Designing a minibinder against a bacterial thioredoxin-like protein

How does a small helical protein grip a surface that is part grease and part charge? The target was a bacterial thioredoxin-like fold domain-containing protein. Its site offered aromatic and aliphatic side chains (Y46, F56, Y57, L69, M73, I78), mixed with basic ones (K50, R54, K70, K71) and polar loop residues (Q14, H17, T47). A partner had to cover the nonpolar surface without stranding the polar groups away from water.

Target sequence: MTSNGSIHIEIIHQGDHCASCQYMADAVEEVIPKYNDSIRFTKVEYTKSKVHARRFYDLSVSLYGEEELKKRMRCAPIPSLFIDGELIFDVIPPRDELINAIDSAFKKCGISAL

Starting binder, 79 residues: MAKVFSDLRKAQRIAGPSPRVTDITKKIVVLIILLDLGEKDIFREQLGLTKKEADKVSEAKIRSLFQEALSDLMDAANN

The two are predicted to dock like this:
């Protein structure tokens, strides 16, 4: 039940000194209760550990491709918000835009799960 | 590699929201992952090494080069 219809929100984050990172995370935390336990929320703090750094790497490759990353060091923006591995926001979203994006992601997941 | 990540976080805290430090930090993090994935050709190009020399570069030497880059980052963060 909980594995079907759930989405994964990830924020590329750089720690407590990053106010915009905190504001983006706060925006997500504010809306999560609306969806009960259907949202998995992860802060990808790329300087925290190799595991976090690898996820930052993988998301950047997914966004721009491995060649752009290796040749130009083109990485995901900081902060940025991904839903199920896709970049959705590179700025702190207004509440209504965040809710619309989450609702859209659930529609895609719901169609696949049905 | 735990010390490298700790030192990167220290540099970021000293520099604050500096685009220059963030850009350098992102590049160091990517290089760490590329090394872990075995992408030696990028290090050859960055260090001016031949393929033969790069194949002989020990893990200790690679770690030493990262420590030098981190030291340069800390110097930039303080100036």
């Amino acid at each position: 039940m909980t594995s079907n219809g759930s989405i994964h929100i990830e924020i590329i984050h750089q720690g407590d000194h990053c106010a915009s990172c905190q504001y983006m995370a706060d925006a997500v935390e504010e809306v999560i209760p609306k969806y009960n336990d259907s949202i998995r929320f992860t802060k990808v703090e790329y300087t925290k550990s190799k595991v976090h750094a690898r996820r930052f790497y993988d998301l950047s490759v997914s966004l721009y491709g491995e060649e752009e990353l290796k040749k130009r060091m083109r990485c995901a923006p900081i902060p940025s918000l991904f839903i199920d591995g896709e970049l959705i926001f590179d700025v702190i979203p207004p509440r209504d835009e965040l809710i619309n994006a989450i609702d859209s992601a659930f529609k895609k997941c719901g169609i696949s799960a049905l | 590699m735990a010390k490298v990540f700790s030192d990167l976080r220290k540099a970021q805290r000293i520099a604050g929201p500096s685009p220059r430090v963030t850009d350098i930090t992102k590049k160091i993090v990517v290089l760490i992952i590329l090394l872990d994935l075995g992408e030696k050709d990028i290090f050859r190009e960055q260090l001016g090494l031949t393929k033969k020399e790069a194949d002989k570069v020990s893990e200790a030497k690679i770690r030493s080069l990262f420590q030098e880059a981190l030291s340069d980052l800390m110097d930039a963060a303080n100036n």

The starting binder set its first helix against the target's loops and ran its second across Y46, Y57 and M73. Every structure and effect described here was computed, not measured. Each variant was built from the best design so far, the current lead, and compared with it. Edited positions always refer to the binder.

1. F to Y at position 5, G to Q at position 16 and L to D at position 34 gave a predicted loss. The binder's Y5 kept the target's S49, K50 and A53 but lost T47, while Q16, like the glycine, only grazed target H17. Position 34 traded nonpolar contact with target Y57 and K70 for a hydrogen bond and a salt bridge. Those may not have repaid the cost of pulling a carboxylate out of water, though any of the edits could have contributed.

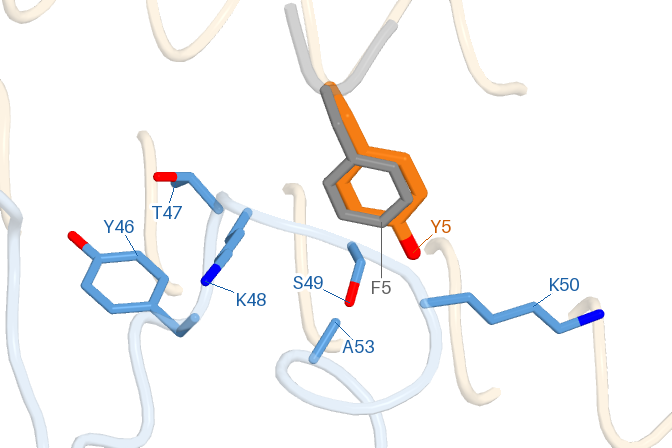
F to Y at position 5 near target T47, S49, K50 and A53, with the old side chain gray, the new one orange and the target's residues blue. Each close-up shows one of several predicted models, with close polar atoms joined by dashes; only those that persist from model to model count as bonds in the text.

2. V to M at position 30 and L to F at position 31 left the prediction about level. The binder's V30 had touched target L69 and M73, and the longer methionine also reached F56, Y57 and C75. Position 31 stayed on target M73. The patch apparently had room for larger nonpolar groups, but the wider contact did not displace the starting design.

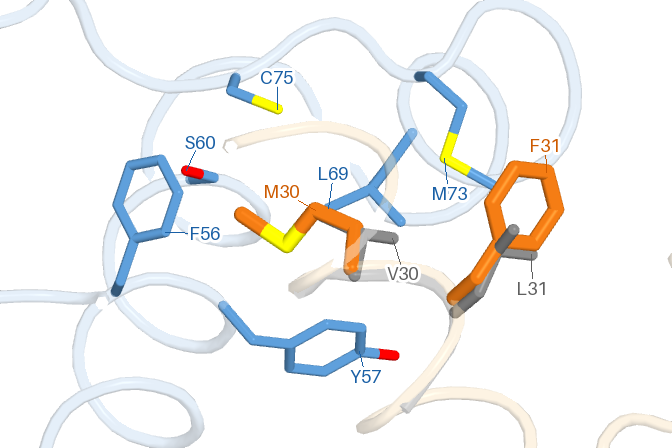
V to M at position 30 and L to F at position 31, with target F56, Y57, L69, M73 and C75.

3. L to F at position 34 with D to G at position 36 brought a large predicted loss. The binder could no longer be placed reliably. Its L34 had rested against target Y57 and K70, and its D36 had paired with target K50. A rigid ring may have fitted poorly, while glycine removed the charge and tends to loosen a helix.

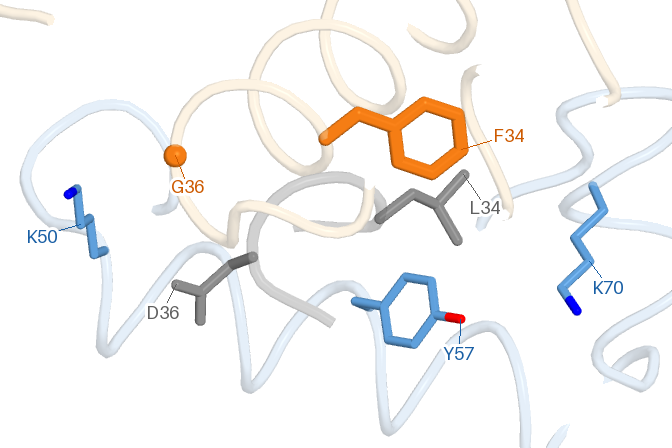
L to F at position 34 and D to G at position 36, with target K50, Y57 and K70.

4. Q to L at position 12 and L to H at position 47 produced a predicted gain. The binder's Q12 had hydrogen-bonded to target Q14, Y46 and T47, whereas leucine simply lay against Q14 and H17. The binder's L8 now met target T47, and its T22 met Q14 and I78. Position 47 had no lasting contact before or after. The hydrogen bonds appeared dispensable, but neither edit could take sole credit. This variant became the current lead.

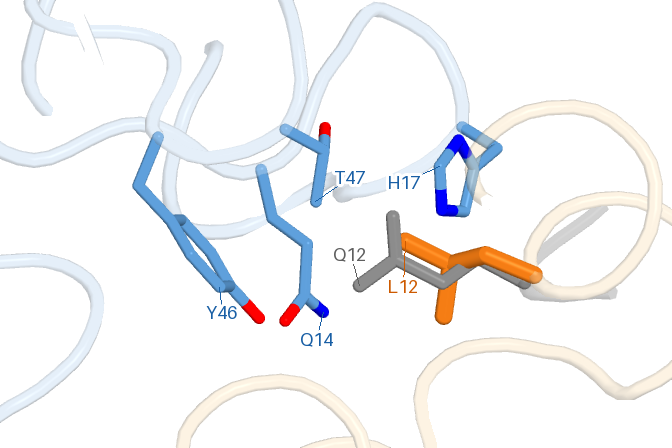
Q to L at position 12, with target Q14, H17, Y46 and T47.

5. A large predicted loss followed F to Y at position 5, L to T at position 8 and L to I at position 34. No dependable binding arrangement emerged. In the lead, binder F5 lay along the target's T47 to K50 stretch and A53, L8 touched T47, and L34 met Y57 and K70. Threonine and isoleucine branch close to the backbone and suit helices less well than leucine, which may have added to any cost of the tyrosine's hydroxyl.

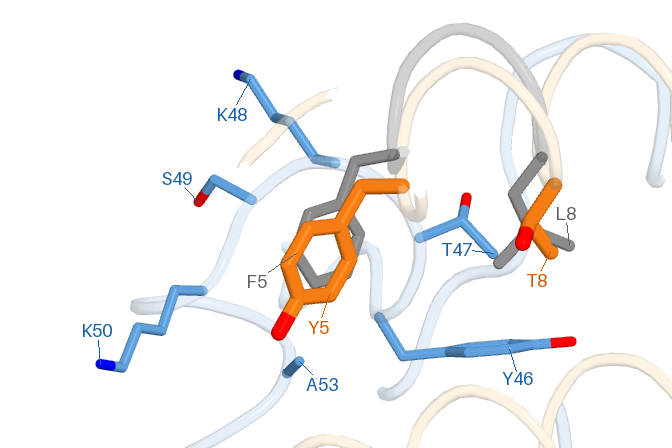
F to Y at position 5 and L to T at position 8, with target T47, K48, S49, K50 and A53.

6. F to N at position 5 and E to M at position 39 also meant a large predicted loss, with the binder's placement uncertain. Asparagine gave up the broad ring that had covered the target's T47 to K50 stretch. Methionine could not keep the binder's salt bridge from E39 to target K70, although it removed a negative charge near target E66. Either sacrifice might have been responsible.

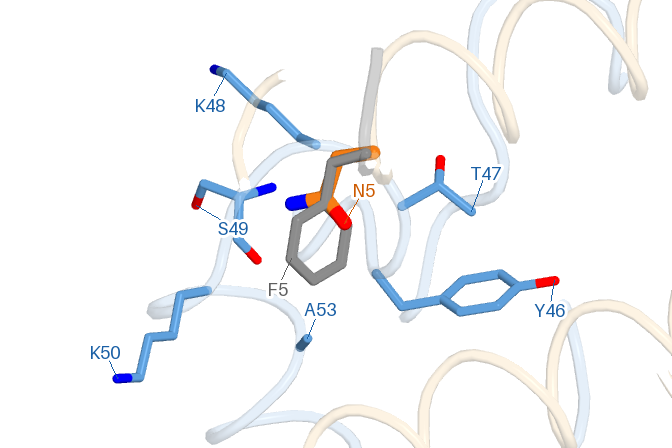
F to N at position 5, with target T47, K48, S49, K50 and A53.

7. D to N at position 7, K to Y at position 40 and A to P at position 60 delivered a large predicted gain. None of these positions held a consistent contact with the target, before or after. Elsewhere, the binder's Q46 gained a hydrogen bond to the backbone of target K71, while its L8, R9 and T22 shed some packing. The contacts did not really explain the result, and an indirect effect on the binder's shape was only a possibility. All three edits entered the current lead.

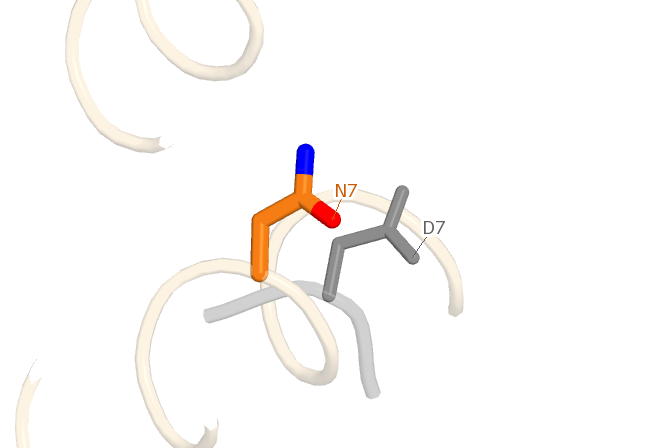
D to N at position 7, with no target residue close enough to be drawn.

8. L to Q at position 12, T to S at position 25 and I to E at position 42 made little predicted difference. The restored glutamine hydrogen-bonded to target Q14 and Y46, and serine stayed against Y46 as threonine had. The binder's E42 kept isoleucine's contact with target K70 and added a salt bridge to K71. The new polar bonds may only have replaced interactions with water. The lead was unchanged.

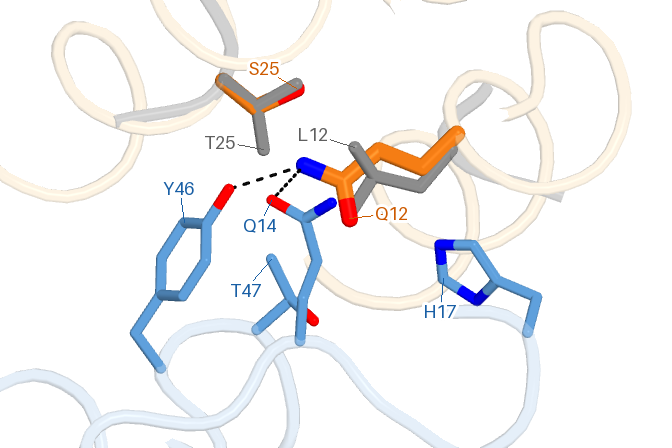
L to Q at position 12 and T to S at position 25, with target Q14, H17, Y46 and T47.

9. The prediction hardly moved with K to M at position 10, P to A at position 19 and L to D at position 37. The first two positions made no regular contact with the target in either form. Position 37 exchanged its contact with target Y57 for a salt bridge to R54, which the binder's D36 also engaged. Charge pairing plausibly offset the lost packing, and the edits were not kept.

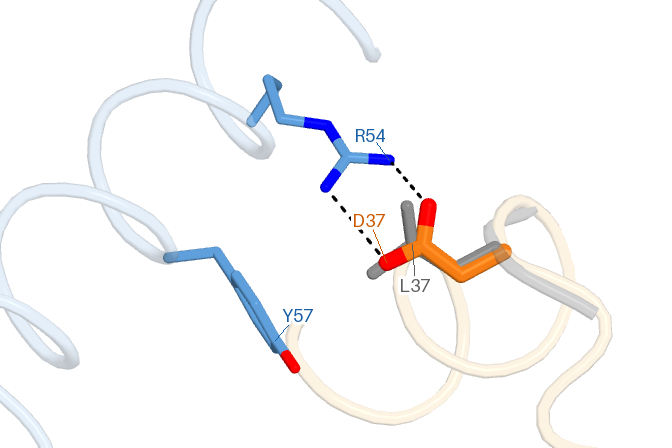
L to D at position 37, with target R54 and Y57.

10. F to W at position 5, K to P at position 26 and I to L at position 33 caused a large predicted loss. The modelled complex became unreliable. The binder's K26 had stretched across target Y46, F56, C75 and I78 and hydrogen-bonded to the backbone of A76. Proline lacks that reach and disrupts helices, making it a natural suspect. However, the bulkier ring at position 5 and the reshaping of binder I33, which had met target A53, R54 and Y57, could also have mattered.

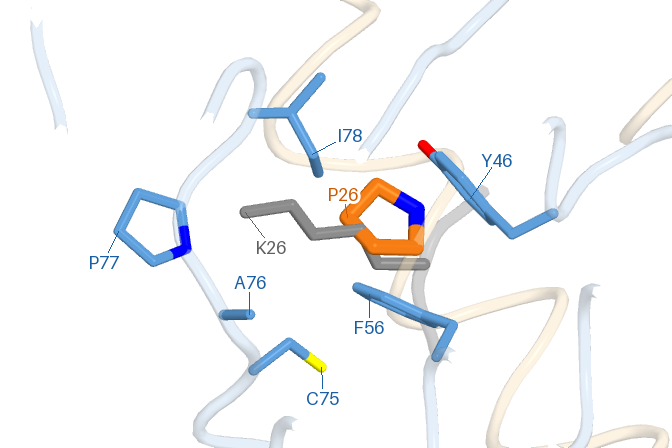
K to P at position 26, with target Y46, F56, C75, A76 and I78.

11. Pairing K to V at position 27 with D to S at position 36 led to a large predicted loss. Again, no trustworthy placement was found. The binder's K27 had leaned on target M73, which a short valine might not reach, and serine could not form a salt bridge with target K50. As in variant 3, losing binder D36 coincided with losing the arrangement, though each time another edit came with it.

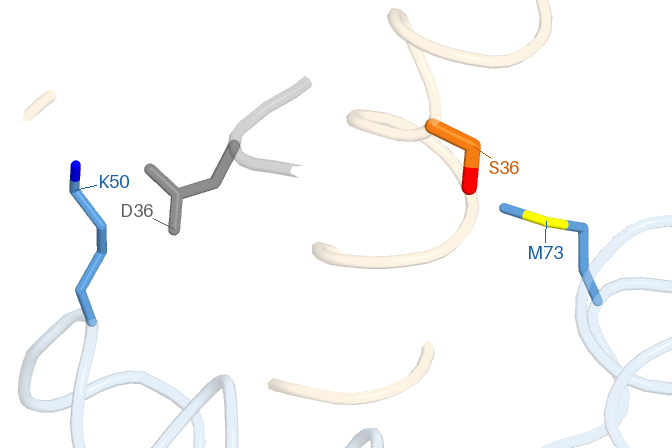
D to S at position 36, with the variant laid onto the earlier design's pose and target K50 and M73 drawn.

12. L to F at position 8, I to V at position 42 and Q to E at position 46 resulted in a predicted loss. The binder's F8 made fuller contact with target T47 than leucine had, and V42 still met target K70. Its E46 remained against target M73 but lost the hydrogen bonds to the backbone of K70 and K71. Glutamine's amide can donate to backbone carbonyls and a carboxylate cannot, which offered a likely explanation.

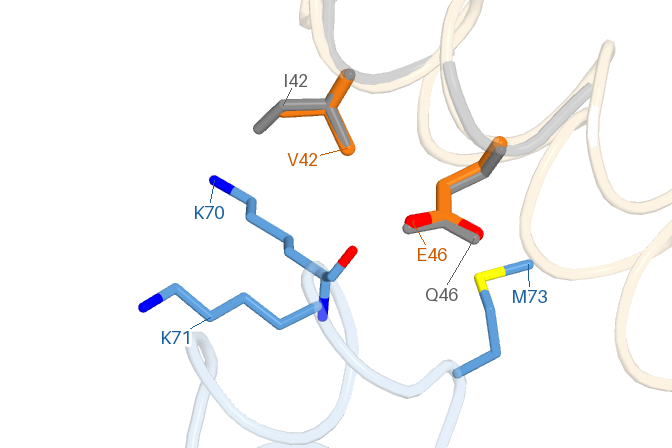
Q to E at position 46 and I to V at position 42, with target K70, K71 and M73.

13. T to S at position 25 and I to E at position 42, this time alone, were roughly neutral in the prediction. Serine kept the contact with target Y46 and added a hydrogen bond, and glutamate again paired with target K71. Since variant 8 differed only by its glutamine at position 12, leucine and glutamine looked about interchangeable there in this background. The lead stayed in place.

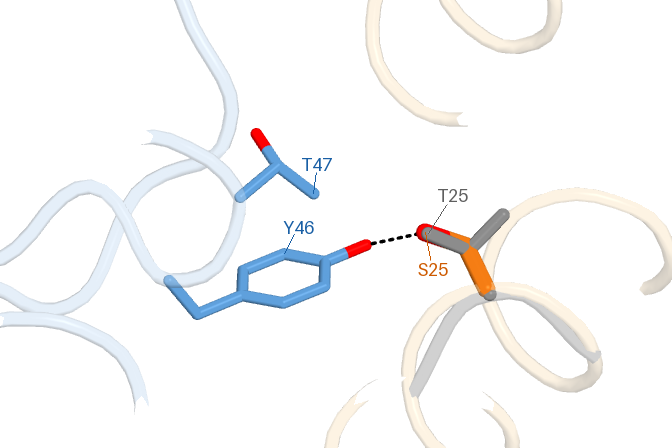
T to S at position 25, with target Y46 and T47.

14. V to K at position 30, I to V at position 32 and E to S at position 39 incurred a large predicted loss. Lysine kept target M73 and hydrogen-bonded to the backbone of K70, but lost Y57 and L69. Position 32 lost a faint contact with target K50, and position 39 traded its salt bridge to K70 for a hydrogen bond. The binder's K26 and Q46 also lost their bonds to the target's backbone. Methionine had been tolerated at position 30, so charge seemed a likelier problem there than length.

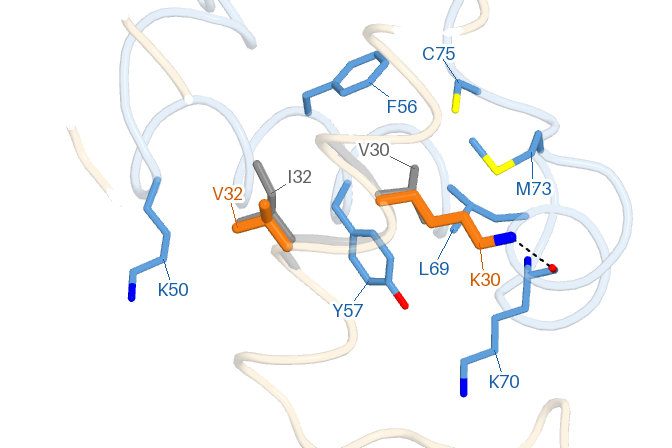
V to K at position 30 and I to V at position 32, with target K50, Y57, L69, K70 and M73.

15. T to W at position 22 and T to Y at position 25 came with a large predicted loss. Tryptophan replaced a hydrogen bond to target Q14 with nonpolar contact. Tyrosine kept target Y46 and also reached T47, hydrogen-bonding to its backbone. Meanwhile the binder's F5, R9 and L12 lost packing against target K48, T47 and Q14, respectively. The large rings may have pushed the first helix off the target's loops.

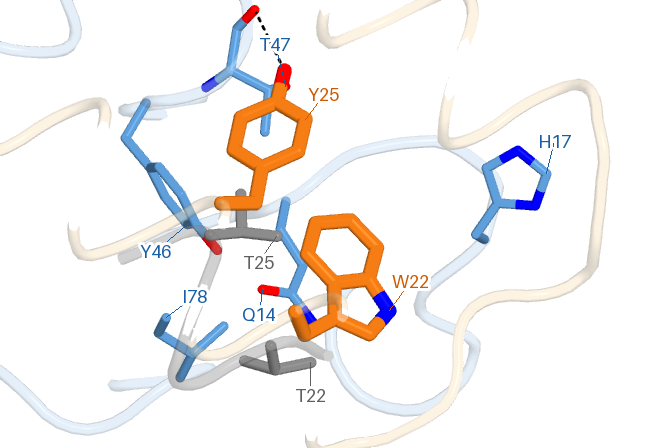
T to W at position 22 and T to Y at position 25, with target Q14, Y46 and T47.

16. L to N at position 8, L to I at position 12 and L to P at position 34 yielded a large predicted loss. The binder had no well-defined position on the target. Its L8 had only brushed target T47, L12 had touched Q14, and L34 had sat against Y57 and K70. Proline probably distorted the second helix, though the other edits could not be cleared.

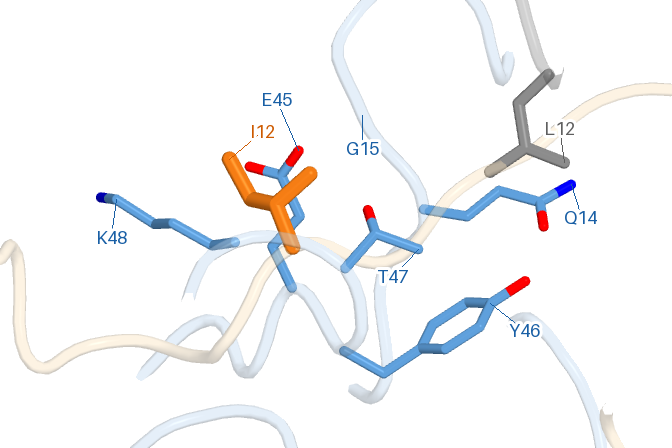
L to I at position 12, with the variant laid onto the earlier design's pose and target Q14, Y46 and T47 drawn.

The best design was variant 7, a large predicted gain over the start with a confidently modelled interface. It carried D to N at position 7, Q to L at position 12, K to Y at position 40, L to H at position 47 and A to P at position 60.

Final binder: MAKVFSNLRKALRIAGPSPRVTDITKKIVVLIILLDLGEYDIFREQHGLTKKEADKVSEPKIRSLFQEALSDLMDAANN

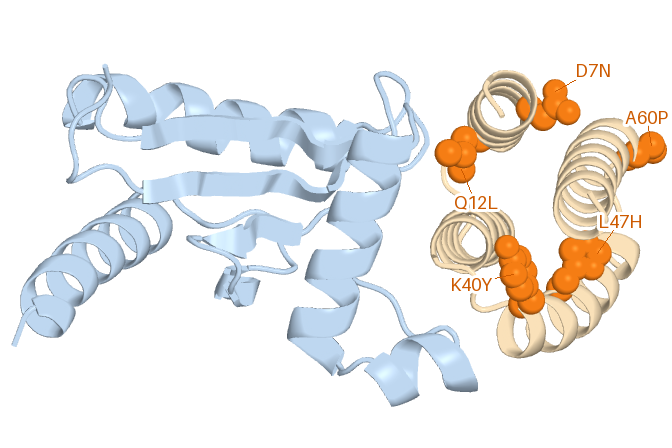
The whole final complex, with the target pale blue, the binder pale orange and the side chains that differ from the start as orange spheres.

What did this target want? The predictions favored an intact second helix presenting nonpolar side chains at binder positions 29, 30, 33 and 34 to the target's Y46, A53, F56, Y57, L69 and M73. The binder's K26 added a long chain across the same surface and a bond to the backbone of target A76, while its F5 and R9 held the target's T47 loop. Every variant replacing binder F5 or L34 fared worse, although those edits never came alone.

Around this core, the predictions favored acids at binder positions 36 and 39, facing target K50 and K70, and glutamine at position 46 for the backbone of target K70 and K71. Binder positions 22 and 25 appeared to suit small polar residues. There was some latitude at position 12 (leucine or glutamine), 37 (leucine or aspartate) and 42 (isoleucine or glutamate), but extra salt bridges brought no predicted gain. The changes to avoid, judging from these combined edits, were proline or glycine in the contacting stretch of the second helix, charge at positions 30 or 34, large rings at 22 and 25 together, and removal of the acids facing the target's lysines.